The target was diphthamide biosynthesis protein 3.

Target sequence: MSVFHDEVEIEDFEYDEETETYSYPCPCGDRFLITREDLENGEDVATCPSCSLIIRVIYDQEQFVCGEVVSAPTSKELVKC

Starting antibody Fv: VH: QVQLQESGPGLVAPSQSLSITCTVSGFSHGIRGMNWVRQPPGKGLEWLGMIYSDGDTLYNSALKSRLSISKDNSKSQVFLKMNSLHTDDTARYYCARTRHGFLGYWGQGTTLTVSS VL: DIVLTQSPASLSASVGETVTITCRASGNINNLLAWYQQKQGKSPQLLVYSASNLADGVPSRFSGSGSGTQYSLKINSLQPEDFGSYYCQHGYLGLSTFGGGTKLEIK

Folding the sequences together gives this model.
Amino acid sequence: MSVFHDEVEIEDFEYDEETETYSYPCPCGDRFLITREDLENGEDVATCPSCSLIIRVIYDQEQFVCGEVVSAPTSKELVKC
Amino acid sequence: QVQLQESGPGLVAPSQSLSITCTVSGFSHGIRGMNWVRQPPGKGLEWLGMIYSDGDTLYNSALKSRLSISKDNSKSQVFLKMNSLHTDDTARYYCARTRHGFLGYWGQGTTLTVSS
Amino acid sequence: DIVLTQSPASLSASVGETVTITCRASGNINNLLAWYQQKQGKSPQLLVYSASNLADGVPSRFSGSGSGTQYSLKINSLQPEDFGSYYCQHGYLGLSTFGGGTKLEIK
């Protein structure tokens, strides 16, 4: 069983489009990191490169695309692997 | 608006069990990061335990054998149960939710008196 | 387990004074420390998180500092609404503990 410092919604992360990485401030002074690819693969743990703290990322897994777009005029766009 | 409200029995006899409910509103994505803290009259704060979004729990090691924390996402409720009550368990009981990894949102608390 | 020793246990001060409350940890807690204010009859409120960050809405006269095992909460230019009890808290590896508290009273 992992011990998380916090559980944080993905909407509260900062996103860097160039590296496709979400980040969130860590108490140690660095940032917790999780990539878009990690989220698409179902990962929900952001880690800090400078310390052992982790946080759980709360997100809707269907928001993160792994290769296919399904659209309909009257419904939400669905994307899955 | 995040809101937390505790409800409990108020008065309980020694050796019986406590059940307190925390009703939660104003969150998206279900219940997460919920903690229980108590405060005896005129004394300090004591952390009791917590429940994560996935249902995993952590407990104060001194009280672990008597505590149980659970939740029901469909009712937006978190539950604290404590067995084998003592007069020393008389306190105000708070639920609290994490923000920035610490207790950023608090309920008003509910008072439990353990008396014969 | 980490033990937090908070001092002083009580403190009398006048409006306009500056006070400092300290919290000492039995081992290095790497800034995993928060400060709470509790006014009489009310729930605690988060003031400072991760040693030095002010929570939303907290006046700038409050500040947190420290590292390792030694942490402080400083209140500049005390206001009437600042009297009450103050608690430090450590939360690491899922184990959370509070200091014994400091009661700040009007002189």

All structures and binding changes here were predicted by computer, not measured in the lab.

## Design 1

We begin with H:glycine 101 to glutamate, which was predicted to be damaging. (H: and L: mark the antibody's heavy and light chains, each numbered sequentially; target residues have no prefix.) Both residues hydrogen-bonded to Asp6 through the backbone. Glutamate also pressed against His5, Asp6 and Pro27, while H:Phe102 lost its packing on His5. Placing an acid beside Asp6 may have been the cost. The starting antibody remained the reference, the design to beat.

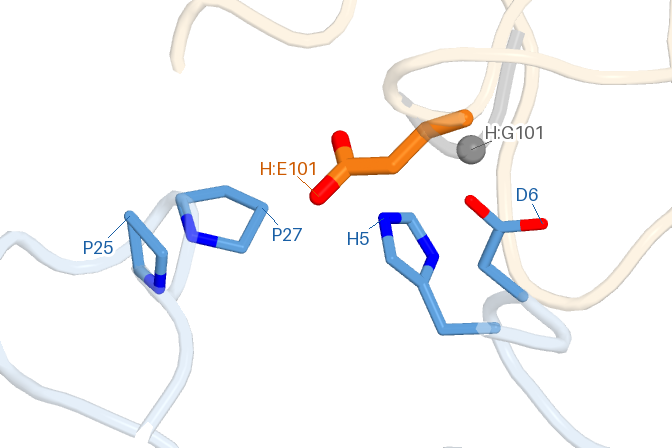
H:glycine 101 to glutamate, with the old residue gray, the new one orange, and target His5, Asp6, Pro25 and Pro27 blue. Each close-up shows one of several predicted models, with close polar atoms joined by dashes; the text goes by what most predictions agree on, which may be fewer bonds.

## Design 2

L:asparagine 31 to methionine was predicted to be tolerated, with no real change. Both side chains only grazed Pro27, so the more hydrophobic one apparently found little to grip. The reference stayed.

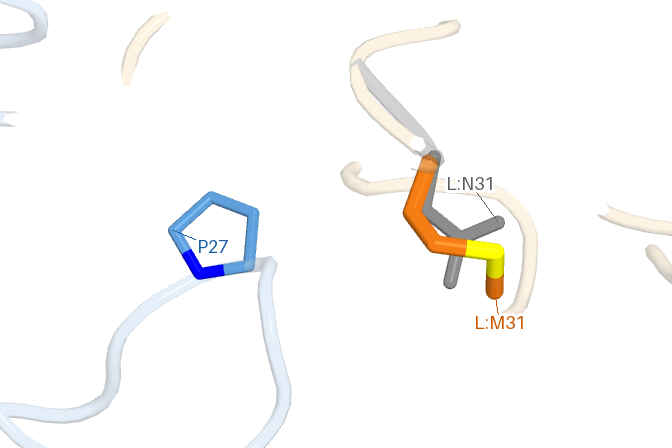
L:asparagine 31 to methionine beside target Pro27.

## Design 3

Next came H:glycine 33 to methionine, predicted to be advantageous. The backbone hydrogen bond to Glu7 survived, and the new side chain lay against His5, Asp6 and Glu7. Nearby, H:Ser28 gained a hydrogen bond to Glu9, and H:Arg32 packed against Glu9 and Ile58.

There was a price: H:Arg32 gave up its salt bridge to Asp6 and its bond to the Glu7 backbone, and H:Arg97 lost its salt bridge to Glu9. Filling space with a flexible, nonpolar side chain seems to have outweighed those losses. This became the reference.

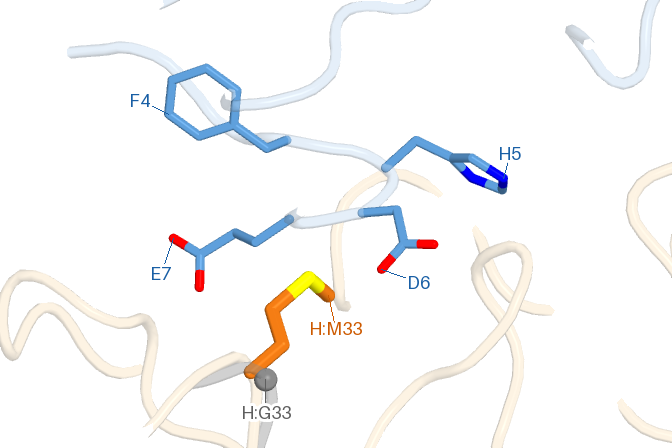
H:glycine 33 to methionine with target Phe4, His5, Asp6 and Glu7.

## Design 4

H:histidine 29 to valine was predicted to be severely damaging and was dropped. Histidine had rested against Glu9 and Ile58 and hydrogen-bonded to Glu11. Valine made no lasting contact, and the neighbouring bond from H:Ser28 to Glu9 disappeared too. The position probably needed more reach and a polar group.

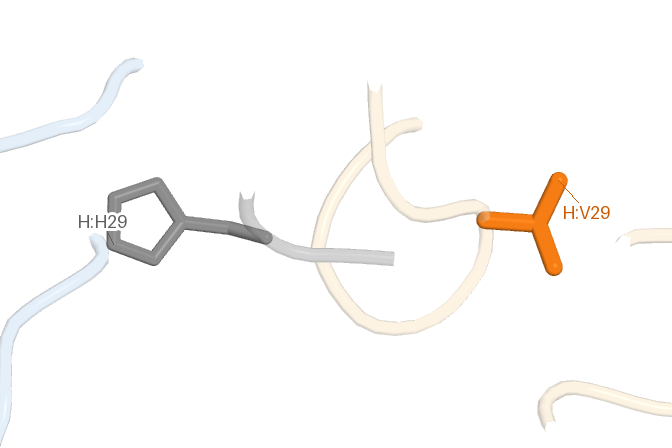
H:histidine 29 to valine, with the old binder overlaid on the new pose and no target residue near enough to draw.

## Design 5

Together, H:arginine 97 to glycine and H:histidine 100 to alanine were predicted to be tolerated. The arginine no longer had a stable contact to lose. The histidine had bonded to Tyr24 and, through its backbone, to Asp6, whereas alanine only brushed them.

Around Glu9, new backbone bonds from H:Ser28 and H:His29 and packing by H:Phe27 replaced side-chain contacts from H:Ser28 and H:Arg32. Gains and losses may have cancelled. Neither mutation was kept.

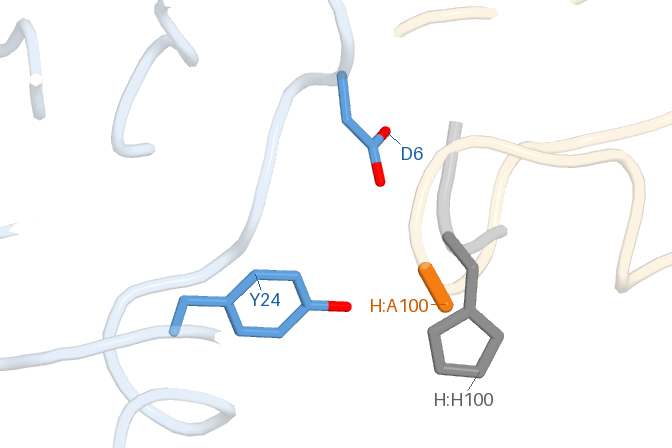
H:histidine 100 to alanine near target Asp6 and Tyr24.

## Design 6

Changing H:tyrosine 52 to lysine was predicted to be highly damaging. Tyrosine had done two jobs, packing against Phe4 and Glu7 and hydrogen-bonding to the Phe4 backbone. Lysine merely skimmed Ser2, Phe4 and Glu7. Even near a glutamate, a positive charge appeared to be no substitute for the ring. The reference held.

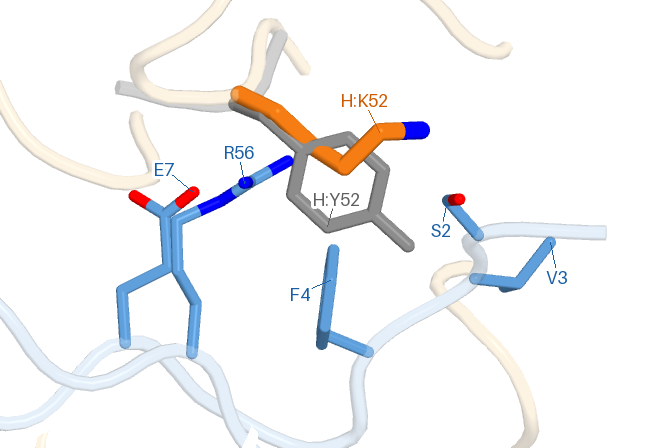
H:tyrosine 52 to lysine among target Ser2, Val3, Phe4, Glu7 and Arg56.

## Design 7

L:leucine 93 to isoleucine came out level with the reference, so it was predicted to be tolerated but was not adopted. Both isomers packed against Val3, suggesting that this hydrophobic contact was indifferent to where the side chain branched.

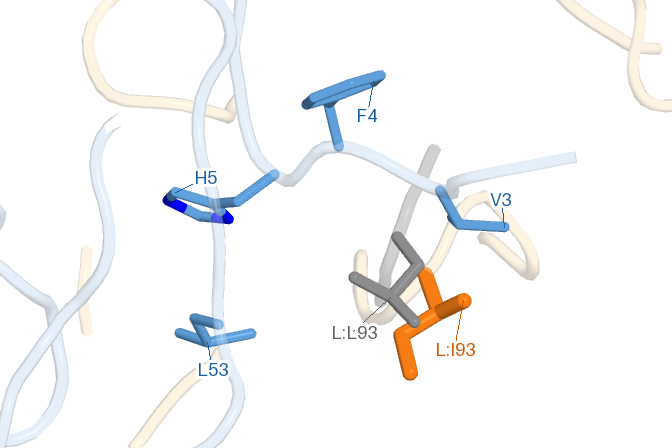
L:leucine 93 to isoleucine with target Val3, Phe4, His5 and Leu53.

## Design 8

L:serine 50 to glutamine was predicted to be damaging and was set aside. Either residue sat against Pro27, so the contacts did not explain the decline.

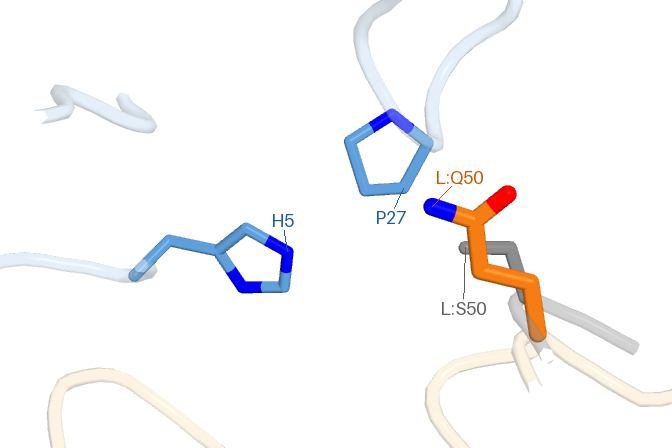
L:serine 50 to glutamine near target His5 and Pro27.

## Design 9

This design paired H:aspartate 54 to glutamine with H:leucine 58 to isoleucine, and it was predicted to be tolerated. Glutamine stayed against Arg56 but, being neutral, lost the salt bridge. Isoleucine packed against Met1, where leucine had only grazed Val3. One mutation may have offset the other, or neither mattered much. The reference was unchanged.

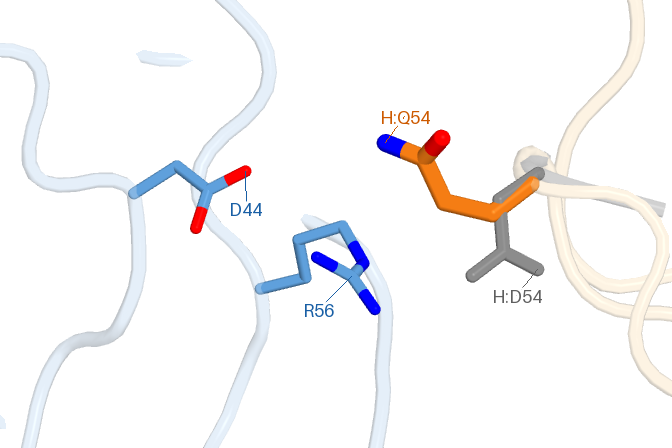
H:aspartate 54 to glutamine with target Asp44 and Arg56.

## Design 10

H:phenylalanine 102 to tyrosine added a single hydroxyl and was predicted to be damaging. A faint contact with His5 vanished, although H:Arg32 regained its bond to the Glu7 backbone. Such small shifts explained little; perhaps the hydroxyl sat poorly within the antibody itself. Phenylalanine stayed.

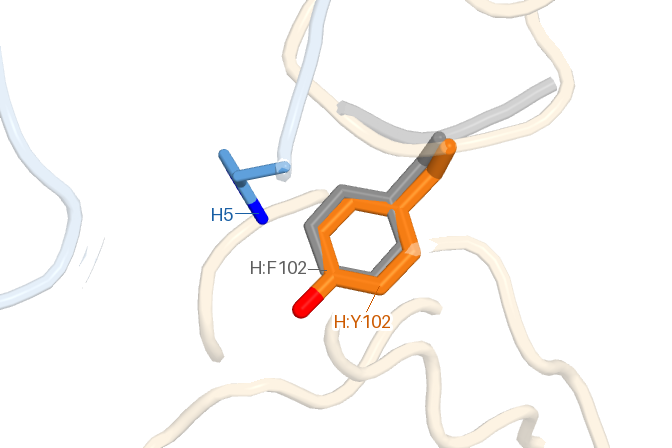
H:phenylalanine 102 to tyrosine near target His5.

## Design 11

Combining H:serine 28 to histidine with H:tyrosine 52 to lysine was predicted to be severely damaging. Histidine lost serine's hydrogen bond to Glu9. Lysine found the Ser2 backbone but gave up tyrosine's hold on Phe4 and Glu7. Since lysine alone had been very costly in design 6, it could account for this result, leaving the histidine's effect uncertain. Both were discarded.

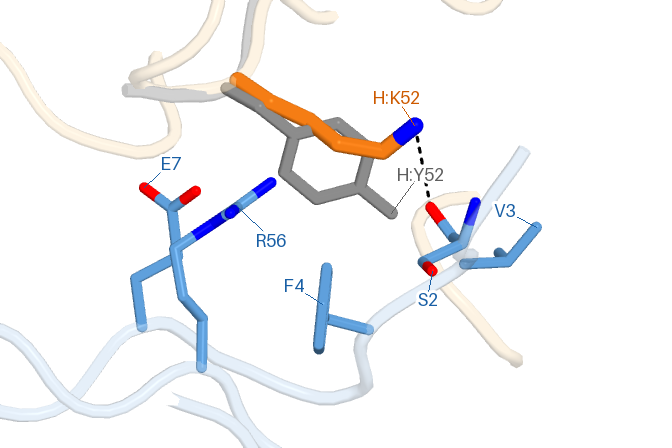
H:tyrosine 52 to lysine with target Ser2, Val3, Phe4, Glu7 and Arg56.

## Design 12

What about H:tyrosine 52 to phenylalanine? It was predicted to be damaging, though less so than lysine. The ring packed against Val3, Phe4 and Glu7, but without the hydroxyl the bond to the Phe4 backbone was gone. H:Ser28 also lost its bond to Glu9. Read alongside design 6, this suggested that ring and hydroxyl each contributed. The reference kept its tyrosine.

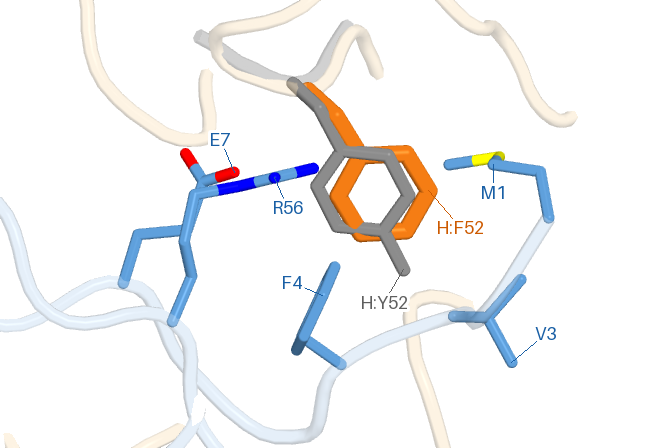
H:tyrosine 52 to phenylalanine among target Met1, Val3, Phe4, Glu7 and Arg56.

## Design 13

H:phenylalanine 102 to tyrosine returned with L:serine 50 to threonine, and the pair was predicted to be damaging. Tyrosine again lost touch with His5, and threonine met Pro27 more loosely than serine had. H:Met33 stopped packing against His5, while L:Leu93 gained contact with Leu53. The tyrosine had been unfavorable alone, so threonine's share was unclear. Neither went forward.

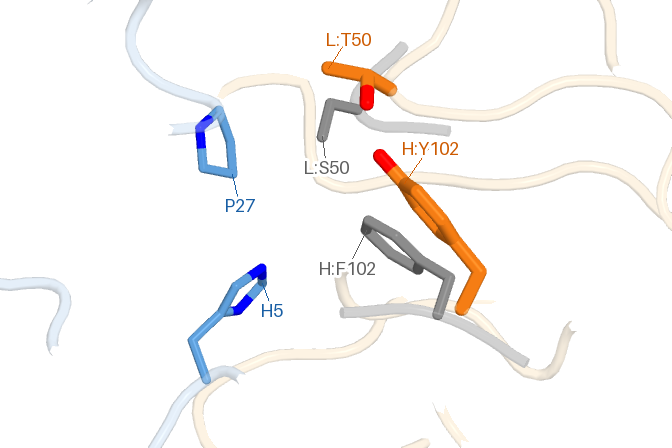
L:serine 50 to threonine and H:phenylalanine 102 to tyrosine with target His5 and Pro27.

## Design 14

L:glycine 94 to leucine was predicted to be tolerated, leaving the reference in place. Glycine had lightly brushed Phe4, and leucine made no consistent contact. The extra bulk presumably lay outside the interface.

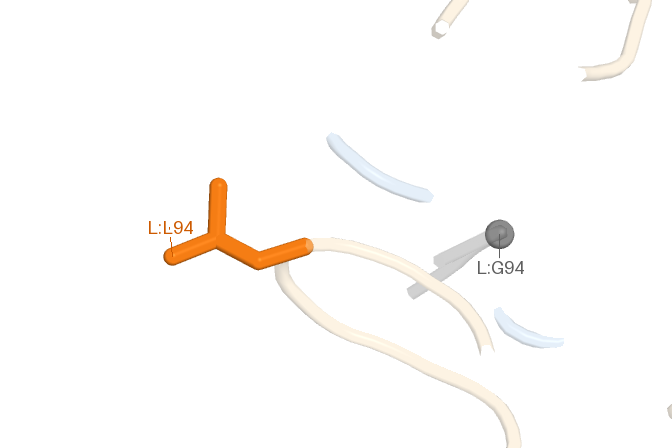
L:glycine 94 to leucine, with the old binder overlaid on the new pose and no target residue within drawing range.

## Design 15

Together, H:histidine 29 to tyrosine and H:arginine 32 to threonine were predicted to be advantageous. Tyrosine preserved the packing against Glu9 and Ile58 and the hydrogen bond to Glu11, and it extended the packing to Glu11, Tyr59 and Asp60. Threonine stayed against Ile58 but lost arginine's contacts with Glu9, including the salt bridge. H:Ser28 lost its bond to Glu9 as well.

The larger ring's reach was a plausible explanation, consistent with valine's poor showing, but neither mutation was tested alone. The pair joined H:Met33 in the new reference.

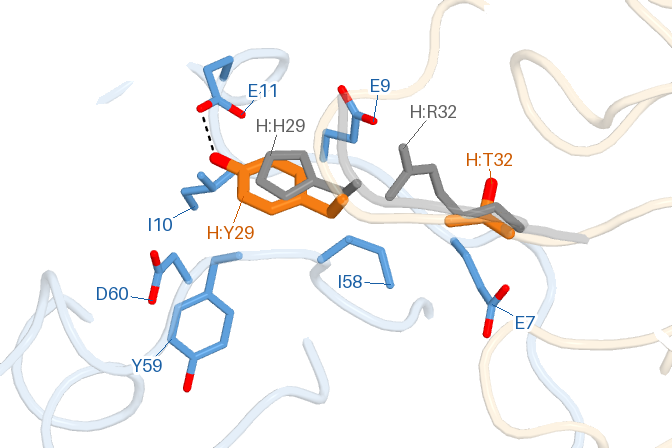
H:histidine 29 to tyrosine and H:arginine 32 to threonine with target residues including Glu9, Glu11, Ile58, Tyr59 and Asp60.

## Design 16

L:glycine 91 to asparagine was predicted to be advantageous and entered the reference. Glycine had made no stable contact, asparagine only grazed His5, and L:Leu93 lost its packing against Val3. The contacts did not account for the gain. Replacing a flexible glycine might have steadied the loop, but that was conjecture.

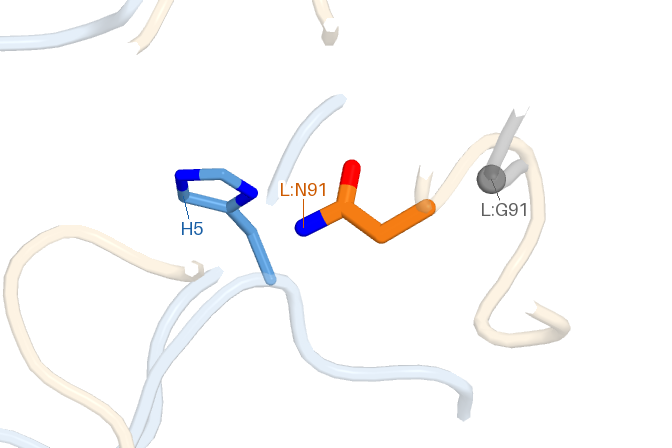
L:glycine 91 to asparagine beside target His5.

## What the predictions favored

Design 16 was the best overall, with predicted binding far better than that of the starting antibody. It carried H:Tyr29, H:Thr32, H:Met33 and L:Asn91.

Final sequence: VH: QVQLQESGPGLVAPSQSLSITCTVSGFSYGITMMNWVRQPPGKGLEWLGMIYSDGDTLYNSALKSRLSISKDNSKSQVFLKMNSLHTDDTARYYCARTRHGFLGYWGQGTTLTVSS VL: DIVLTQSPASLSASVGETVTITCRASGNINNLLAWYQQKQGKSPQLLVYSASNLADGVPSRFSGSGSGTQYSLKINSLQPEDFGSYYCQHNYLGLSTFGGGTKLEIK

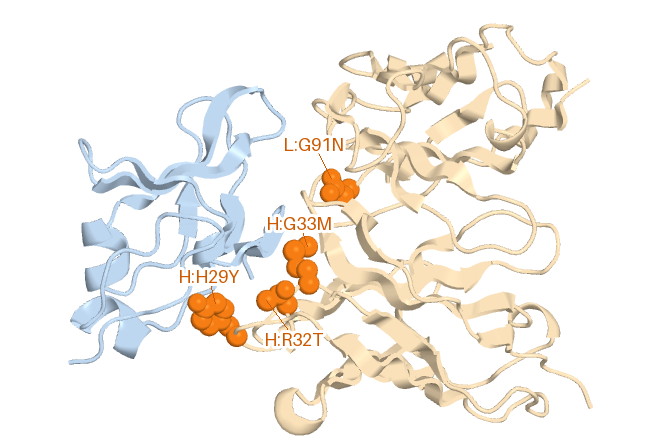
The whole final complex, with the target pale blue, the binder pale orange and side chains that differ from the start as orange spheres.

So what did this target want? The predictions favored a heavy chain that followed the target's N-terminal stretch, combining close packing with hydrogen bonds. At H:52, that meant tyrosine, with its ring against Phe4 and Glu7 and its hydroxyl bonded to the Phe4 backbone. At H:29, it meant an aromatic residue able to cover Glu9 and Ile58 and bond to Glu11, with tyrosine doing best when paired with H:Thr32. At H:33, it meant methionine lying along His5 to Glu7.

Around these, the backbones of H:Met33, H:Ser53, H:His100 and H:Gly101 bonded to that same short segment. In the final model, H:Ser28 again bonded to Glu9, H:Asp54 paired with Arg56, and L:Leu32 covered Pro27 and Leu53. The predictions also preferred a small serine at L:50, asparagine at L:91 and phenylalanine at H:102, for less evident reasons.

The things to avoid were a short aliphatic residue at H:29, loss of the ring or hydroxyl at H:52, and an acid at H:101 beside Asp6. Although this site was rich in acidic residues, several salt bridges were lost as the designs improved. The predictions seemed to favor well-fitted side chains and hydrogen bonds over simply matching charges.